# A nanobody on the strands and helix of ribosomal protein uS5

Let's begin with the surface our binder covers. A set of strands lies beside a helix, nonpolar side chains are exposed on both, and an acidic loop leads into the first strand. This surface belongs to bacterial uS5, a protein of the small ribosomal subunit.

Here is the target: MGRPRTSQTRGQGPSGATGGNPRGGGSTTRERDARGARPGERDGGSEIQDRVVQIRRVAKVKKGGRRLNFSALVVVGDGQGRVGVGLGKANTVPAAIAKGQEKARHAMFDVPMRNTTIPHEVVGEYESSRVLLKPASEGTGVIAGGGVRAVLELAGIKDVLTKALGSTTPVNLVRATEDGLRQLRTKAQIEQIRGVKVRL

And here is the starting nanobody, 117 residues long: QWQLVESGGGLVQAGGSLRLSCTASGFTRPPAVMGWYRQTAGNEREWVAFIVDGRIPLYADSVKGRFTISRDNAKNTVYLQMNSLKPEDTAVYYCAAKARFRKDLSWGQGTPVTVSS

Structure prediction before any mutation:
Amino acid sequence: MGRPRTSQTRGQGPSGATGGNPRGGGSTTRERDARGARPGERDGGSEIQDRVVQIRRVAKVKKGGRRLNFSALVVVGDGQGRVGVGLGKANTVPAAIAKGQEKARHAMFDVPMRNTTIPHEVVGEYESSRVLLKPASEGTGVIAGGGVRAVLELAGIKDVLTKALGSTTPVNLVRATEDGLRQLRTKAQIEQIRGVKVRL
Amino acid sequence: QWQLVESGGGLVQAGGSLRLSCTASGFTRPPAVMGWYRQTAGNEREWVAFIVDGRIPLYADSVKGRFTISRDNAKNTVYLQMNSLKPEDTAVYYCAAKARFRKDLSWGQGTPVTVSS
Repeated sequence: MGRPRTSQTRGQGPSGATGGNPRGGGSTTRERDARGARPGERDGGSEIQDRVVQIRRVAKVKKGGRRLNFSALVVVGDGQGRVGVGLGKANTVPAAIAKGQEKARHAMFDVPMRNTTIPHEVVGEYESSRVLLKPASEGTGVIAGGGVRAVLELAGIKDVLTKALGSTTPVNLVRATEDGLRQLRTKAQIEQIRGVKVRL
Repeated sequence: QWQLVESGGGLVQAGGSLRLSCTASGFTRPPAVMGWYRQTAGNEREWVAFIVDGRIPLYADSVKGRFTISRDNAKNTVYLQMNSLKPEDTAVYYCAAKARFRKDLSWGQGTPVTVSS
């Protein structure tokens, strides 16, 4: 059950570089390389999880043939109130996913929560899609499909009711969910805005 | 640290079938992407099929409908079922994998497939 031993990268100088295990963060950008590429920490030890919601192919017509482009809709989250959504595009699937992951990580935001659920009901919107998000009692679970579920679960929401209204395009539903989560406010935040005590 | 071990290549007549397998070992989480590339002499490697998050299969146009990629989660193994093989499918087939939050692919040693007429 140890960490996998990767095959040598084919586009890089082979065994002459002696294990590709730089120390001190020399030519590599990831500081974890000093710990033997800390693959375990970066692979599964990160607090950040990801999920690919959708991959799409886009064929571009060019003189002399076609070039494939891919888009990857990616959700990242820490399961503890932070979540992000990113759409990556590239001419290969791995690159599209990597770009989507990076965009999602940079777009992460805090989601106000009440115990295992959201503080109040909201409707998120994006283009012609709407997603209703409702608080739910402990034990209800995440009642959502597809990409909506991915956003909520990776944010760490354990109990919530949802309903998709309008367009069911996966990107729009995920963005509508993101919009809904960004509208959430804690009781304290509402009191500060209005200058009165509220009951949630 | 990952090791990718391919098997299942060989010689087959046109119209026949082969099943390639690739087992990834030495990691704590399943790869974000596993799949197959192929390479003919004098050409660049071309992608054949991927399975993303162990559940989203994707295929190159040249193999769609003939090849099926699948994953055995318990064994961390990916299979490529190649049906209705054509001489144009003759190539060295490479398993490839991408770790989560990494850009680089890791590669297997390759397994040759020859489709005779």

Numbering runs sequentially along each chain, without an antibody scheme. Every structure and every effect on binding here is computed rather than measured, and rests on how a structure prediction model judges the interface.

At the start, the binder's CDR1 sits by the acidic loop, CDR2 spans the strands and helix, and CDR3 lies along the helix. Each round mutates the best design so far, which we call the reference. Mutations carry forward only when the variant scores above it.

## The helix face and the acidic loop

Round 1 makes F50N in CDR2, and the change is predicted to be tolerated, scoring about level with the start. The phenylalanine rests on target V93 and P94, which asparagine only grazes. The binder shifts, however, bringing its V33 onto target P94 and its R29 into a hydrogen bond with the backbone of target I48. Those gains may offset the loss. We keep the starting design.

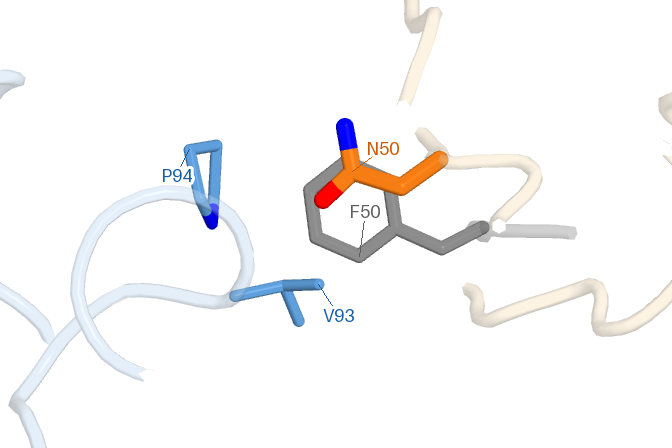
F50N beside target V93 and P94, with the old side chain gray, the new one orange and target residues blue. The close-ups each come from a single predicted structure, whose polar contacts are dashed; the text goes by what most predictions agree on, which may be fewer bonds.

Round 2 tries A32V in CDR1, and the modelled interaction gets stronger. Alanine has no steady partner, whereas valine reaches target I97 on the helix. The pose also adjusts, and binder R29 gains a salt bridge with target E47. A slightly larger nonpolar side chain plausibly fills a gap here. This variant becomes the reference.

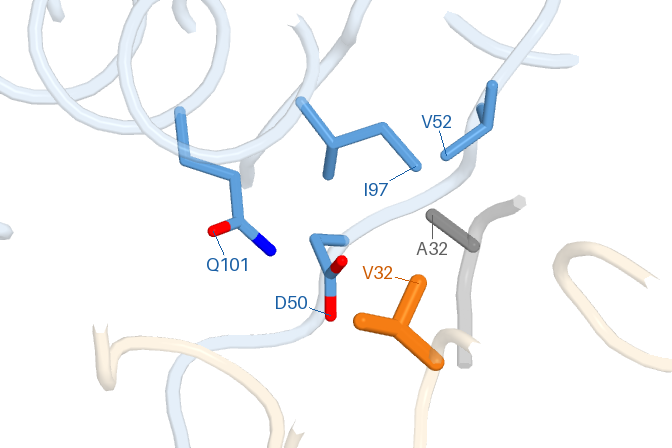
A32V with target D50, V52, I97 and Q101.

In round 3, R29E reverses a charge in CDR1, and predicted affinity is lower. The arginine forms salt bridges with target E47 and D50 and a hydrogen bond to the backbone of target I48. Glutamate gives these up and puts a negative charge near E47, so lost attraction and added repulsion are the likely causes.

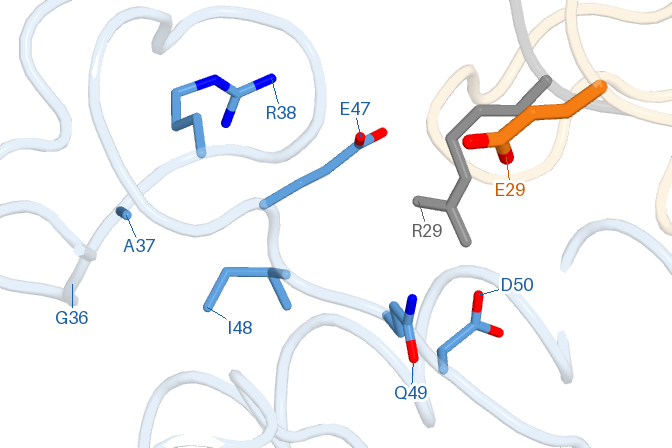
R29E near target E47, I48, Q49 and D50.

## The strand edge and the patch under CDR3

Round 4 brings D53W to CDR2, and it scores far below the reference. The aspartate hydrogen bonds to the backbone of target V52. With tryptophan, the binder cannot be placed reliably, so we have no new contacts to inspect. One reading is that this strand edge suits a small polar partner.

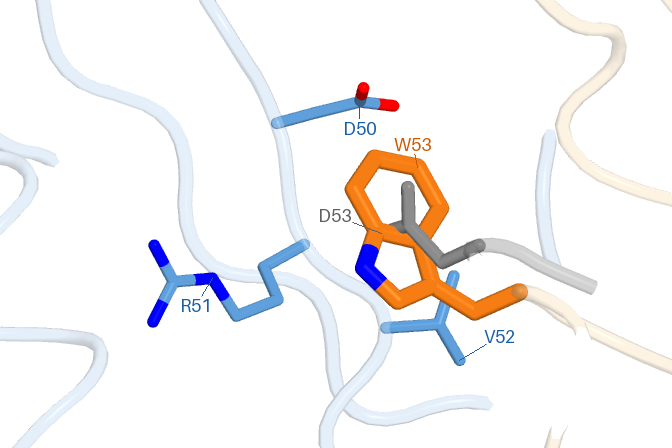
D53W beside target D50, R51 and V52.

Round 5 combines K98L + F101W in CDR3, and the pair is predicted to strengthen binding. Leucine keeps the lysine's contact with target P94 but loses its packing on A98 and its hydrogen bond to Q101. At binder position 101, the reference's phenylalanine only brushes target I48 and R105. In the shifted pose, tryptophan settles against target I48, D50, V76, Q101 and R105. Fuller packing may help, though we cannot credit either mutation alone. Both join A32V in the reference.

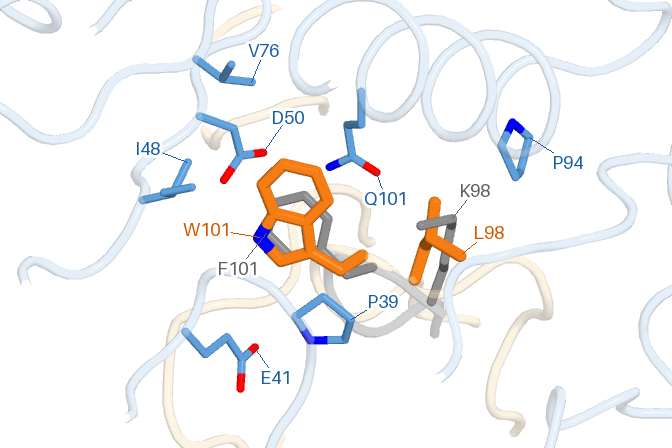
K98L + F101W among target I48, D50, V76, P94 and Q101.

Round 6 changes one of those positions again with W101N, and the modelled interaction gets much weaker. Of the whole patch that tryptophan covers, asparagine keeps only a glancing contact with target R105. Next door, binder R100 stops packing against target D50. A small polar side chain seems unable to stand in for a broad ring.

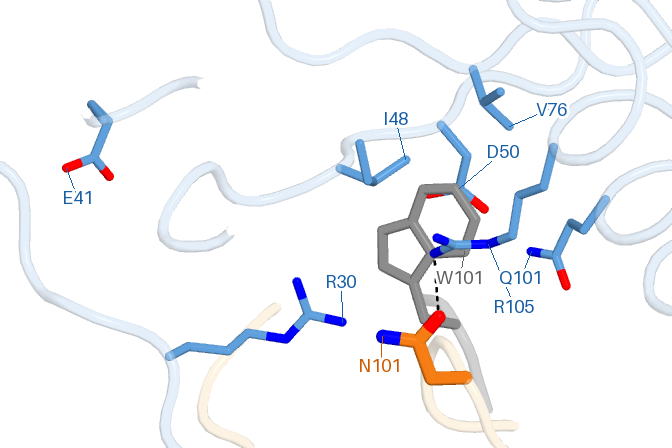
W101N with target I48, D50, V76, Q101 and R105.

Back in CDR2, round 7 tests F50M + D53I, which is predicted to be severely damaging. In the reference, binder F50 covers target V93 and P94, and binder D53 bonds to the backbone of target V52. The variant has no dependable pose. Isoleucine's side chain cannot make that hydrogen bond, and position 50 accepts a substitution in round 1, so suspicion leans toward D53I without clearing F50M.

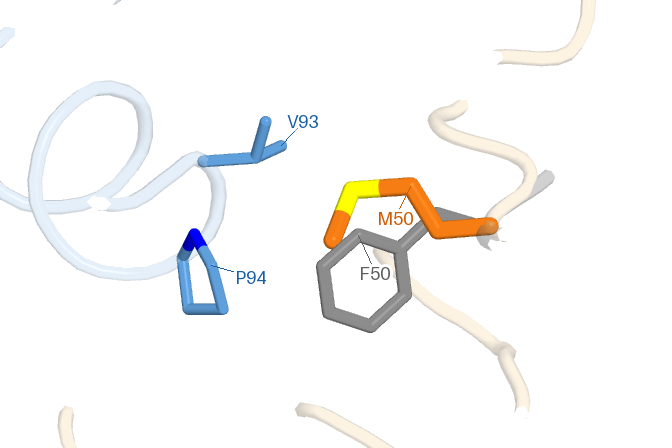
F50M by target V93 and P94, with the variant laid onto the earlier design's pose.

Round 8 pairs T28I + W101F, in CDR1 and CDR3, and predicted affinity is about unchanged. Binder position 28 loses a faint contact with target E41. Phenylalanine now covers the same target residues as tryptophan, and its backbone hydrogen bonds to target Q101. Either aromatic ring appears to serve, which cautions us against attributing round 5 to tryptophan alone. The reference keeps T28 and W101.

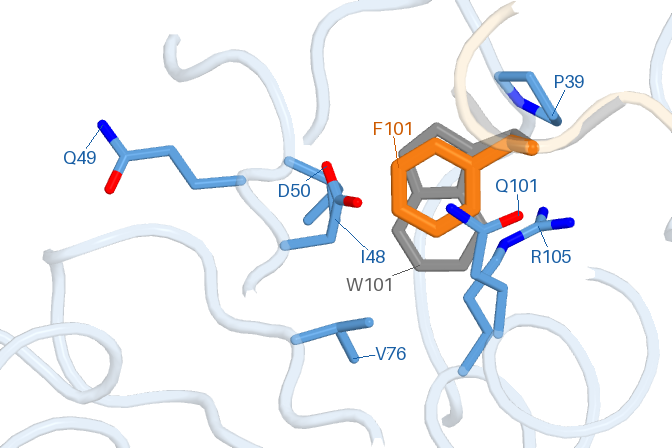
W101F against target I48, D50, V76, Q101 and R105.

Round 9 makes D53I + R55Y in CDR2, and the variant scores far below the reference. Both original residues hydrogen bond to the backbone of target V52. Isoleucine finds no steady partner, while tyrosine lies along target V52 through I55 and bonds to the I55 backbone. As the binder moves, it gains packing on target E47 and A98. But its R29 loses the salt bridge to target D50, its V32 leaves target I97, and its Y59 loses a backbone hydrogen bond to target R57. Apparently the new contacts do not repay what is displaced.

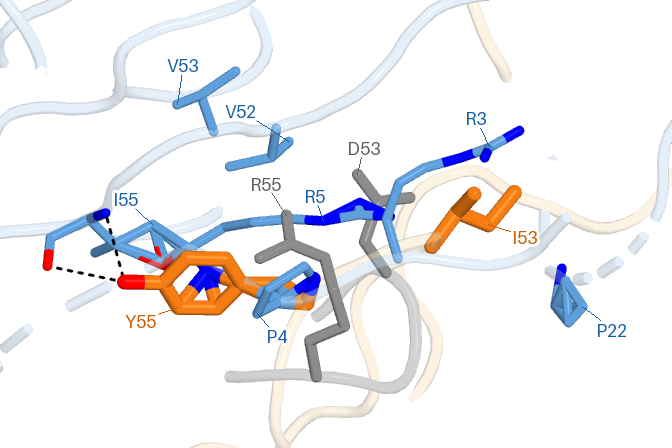
D53I + R55Y alongside target V52, V53 and I55.

## Where CDR1 and CDR2 meet the target

Round 10 puts a tyrosine in each of these loops, R29Y + I56Y, and predicted affinity is much lower. Binder Y29 touches target G40 and hydrogen bonds to E47, in place of arginine's salt bridges and backbone bond. Binder Y56 packs against target V53 and bonds to its backbone, where isoleucine makes only light contact. Losing the positive charge beside the acidic loop would fit round 3, although position 56 may contribute too.

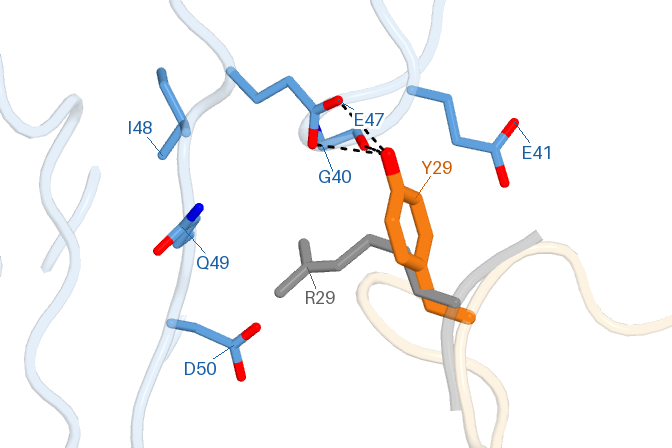
R29Y near target G40, E47, I48 and D50.

With V33F + R55W in round 11, again in CDR1 and CDR2, the modelled interaction gets far weaker. Phenylalanine spreads over target V93, P94 and I97, where valine just skims I97, but binder F50 loses its contact with P94. Tryptophan gives up arginine's hydrogen bond to the backbone of target V52 and finds nothing steady in return. Crowding at the helix, the missing bond, or both could be responsible.

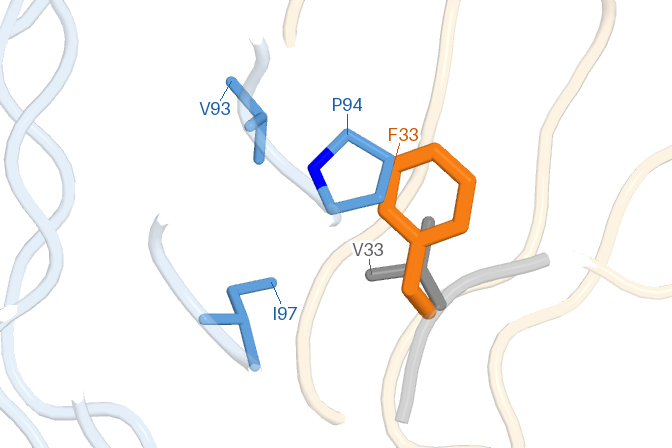
V33F facing target V93, P94 and I97.

Round 12 makes V52Q in the binder's CDR2, and this is predicted to weaken binding sharply. The binder's valine nestles among the target's own V52, I55 and I97, a nonpolar cluster where strand meets helix. Glutamine yields no trustworthy pose. It is both longer and more polar, and probably fits this greasy spot poorly.

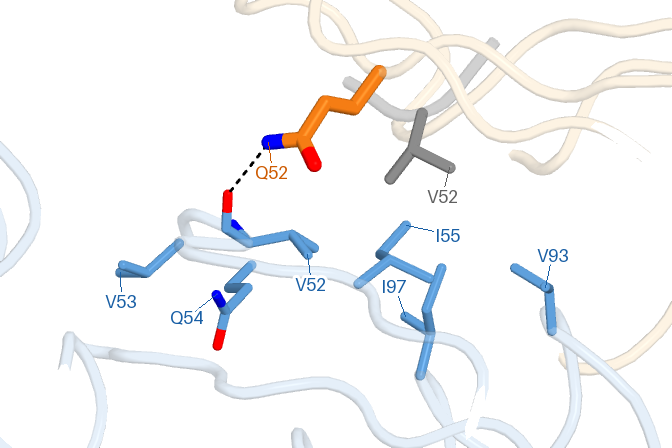
Binder V52Q among target V52, I55, V93 and I97.

Round 13 takes V32F + D104L, in CDR1 and CDR3, and scores far below the reference. Beforehand, binder V32 leans on target I97 and binder D104 has no lasting contact. Afterward, the binder's placement is too uncertain to interpret. Phenylalanine may overfill the space that suits valine, but we have no variant that separates it from D104L.

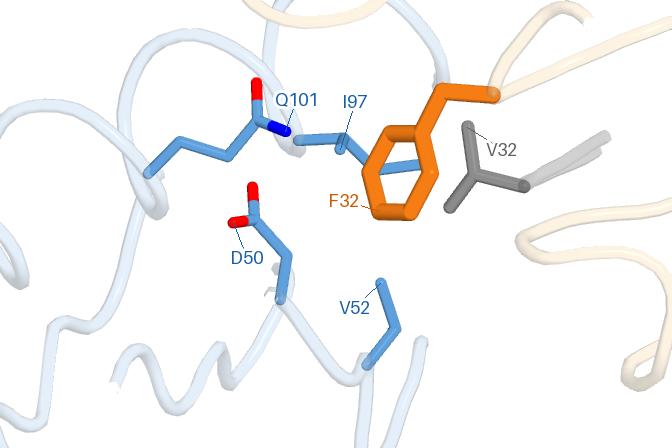
V32F with target D50, V52, I97 and Q101.

Round 14 makes I56L in CDR2, and predicted affinity is lower. Isoleucine lightly touches target V52 and V53, and leucine lightly touches V52, a difference that hardly explains the result. The effect may be indirect: the pose moves, and hydrogen bonds are lost between binder R29 and target I48 and between binder Y59 and target R57.

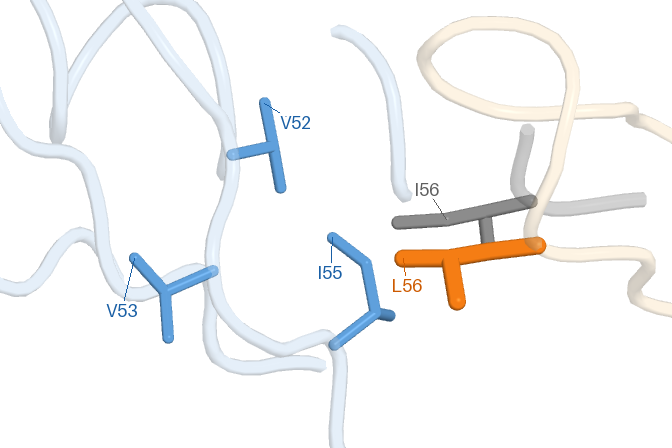
I56L beside target V52, V53 and I55.

In round 15, V52W + D104N changes CDR2 and CDR3 and is predicted to be highly damaging. Binder V52 sits against target V52, I55 and I97, while binder D104 has no regular partner. No reliable pose emerges for the variant. Tryptophan is largely nonpolar but very bulky, so together with round 12 this suggests that size matters at binder position 52, with the share of D104N unresolved.

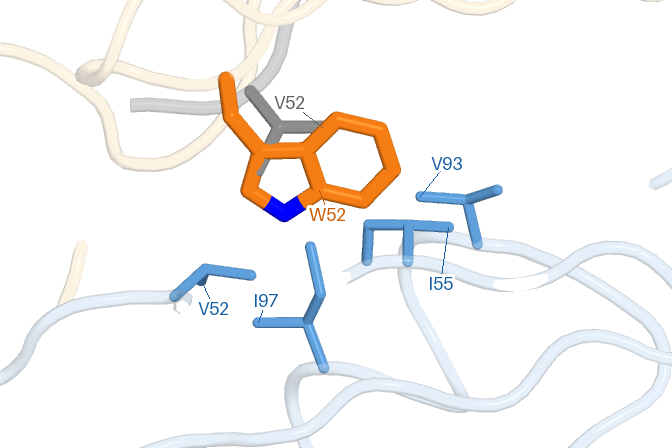
Binder V52W near target V52, I55, V93 and I97, with the variant laid onto the earlier design's pose.

## The flank of CDR3

Round 16 introduces K103W + D104S, and the modelled interaction gets weaker. Lysine scarcely reaches target A98, whereas tryptophan presses on target D50, I97, A98 and Q101. Serine grazes target G19, where aspartate has no steady contact. In the altered pose, binder W101 comes away from target I48 and D50, binder Y59 loses its bond to target R57, and binder D53 approaches the like charge of target D50. The new tryptophan may be competing with the existing one for the same surface.

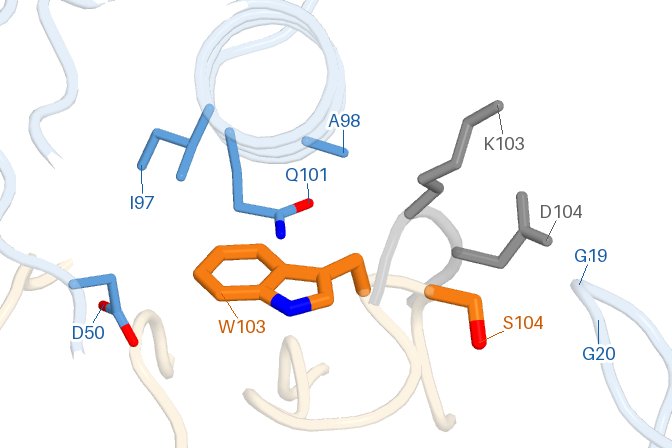
K103W + D104S with target G19, D50, I97, A98 and Q101, the old binder laid onto the new pose.

Round 17 tests D104H alone, and it scores about even with the reference. The pose shifts, but neither aspartate nor histidine holds a steady contact with the target. That tolerance hints that the partner mutations matter more in rounds 13, 15 and 16, although those rounds put different residues at binder position 104. The reference keeps D104.

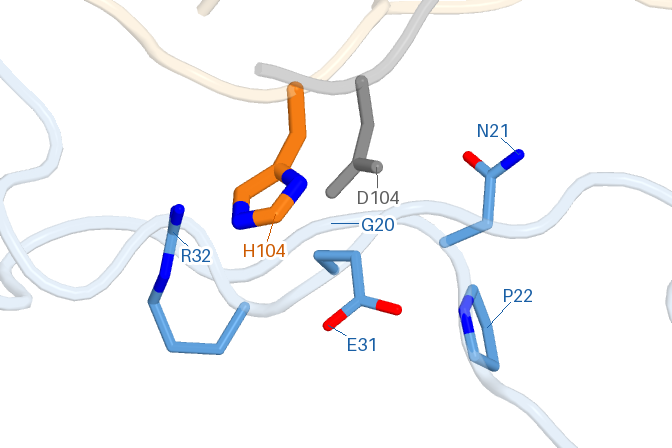
D104H with target G20, N21, P22, E31 and R32.

## The interface as a whole

The best design in the series carries A32V + K98L + F101W. It scores far above the start, and its interface is predicted with confidence.

Here is its sequence: QWQLVESGGGLVQAGGSLRLSCTASGFTRPPVVMGWYRQTAGNEREWVAFIVDGRIPLYADSVKGRFTISRDNAKNTVYLQMNSLKPEDTAVYYCAALARWRKDLSWGQGTPVTVSS

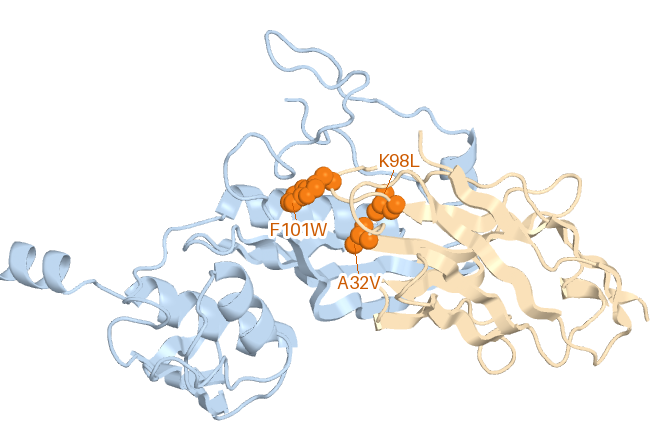
The whole complex, with the target pale blue, the binder pale orange and the side chains of A32V + K98L + F101W as orange spheres.

So what does this target want from a binder? The predictions favor compact nonpolar side chains where its strand meets its helix: valine at binder position 52 against target V52, I55 and I97, and valine at binder position 32 against I97. At binder position 101 they favor an aromatic ring, tryptophan or phenylalanine, over the target patch around I48, V76 and R105. Binder F50, L58, L98 and L105 extend the nonpolar cover around target V93 and P94, although asparagine is tolerated at position 50 in the starting design.

On the polar side, the predictions favor arginine at binder position 29, facing target E47 and D50, and a small hydrogen bonding residue, aspartate, at binder position 53 beside the backbone of target V52. Binder R55 bonds to that backbone too and looks worth keeping, though it is only changed in pairs. Binder R100 and D61 form salt bridges with target D50 and R57 respectively, but no round tests them.

The predictions argue against a negative charge facing the acidic loop, a small polar residue at binder position 101, and longer or bulkier side chains at binder positions 52, 53 and probably 32. They also warn against extra aromatic rings that gain contacts of their own while pulling the rest of the binder away from its partners.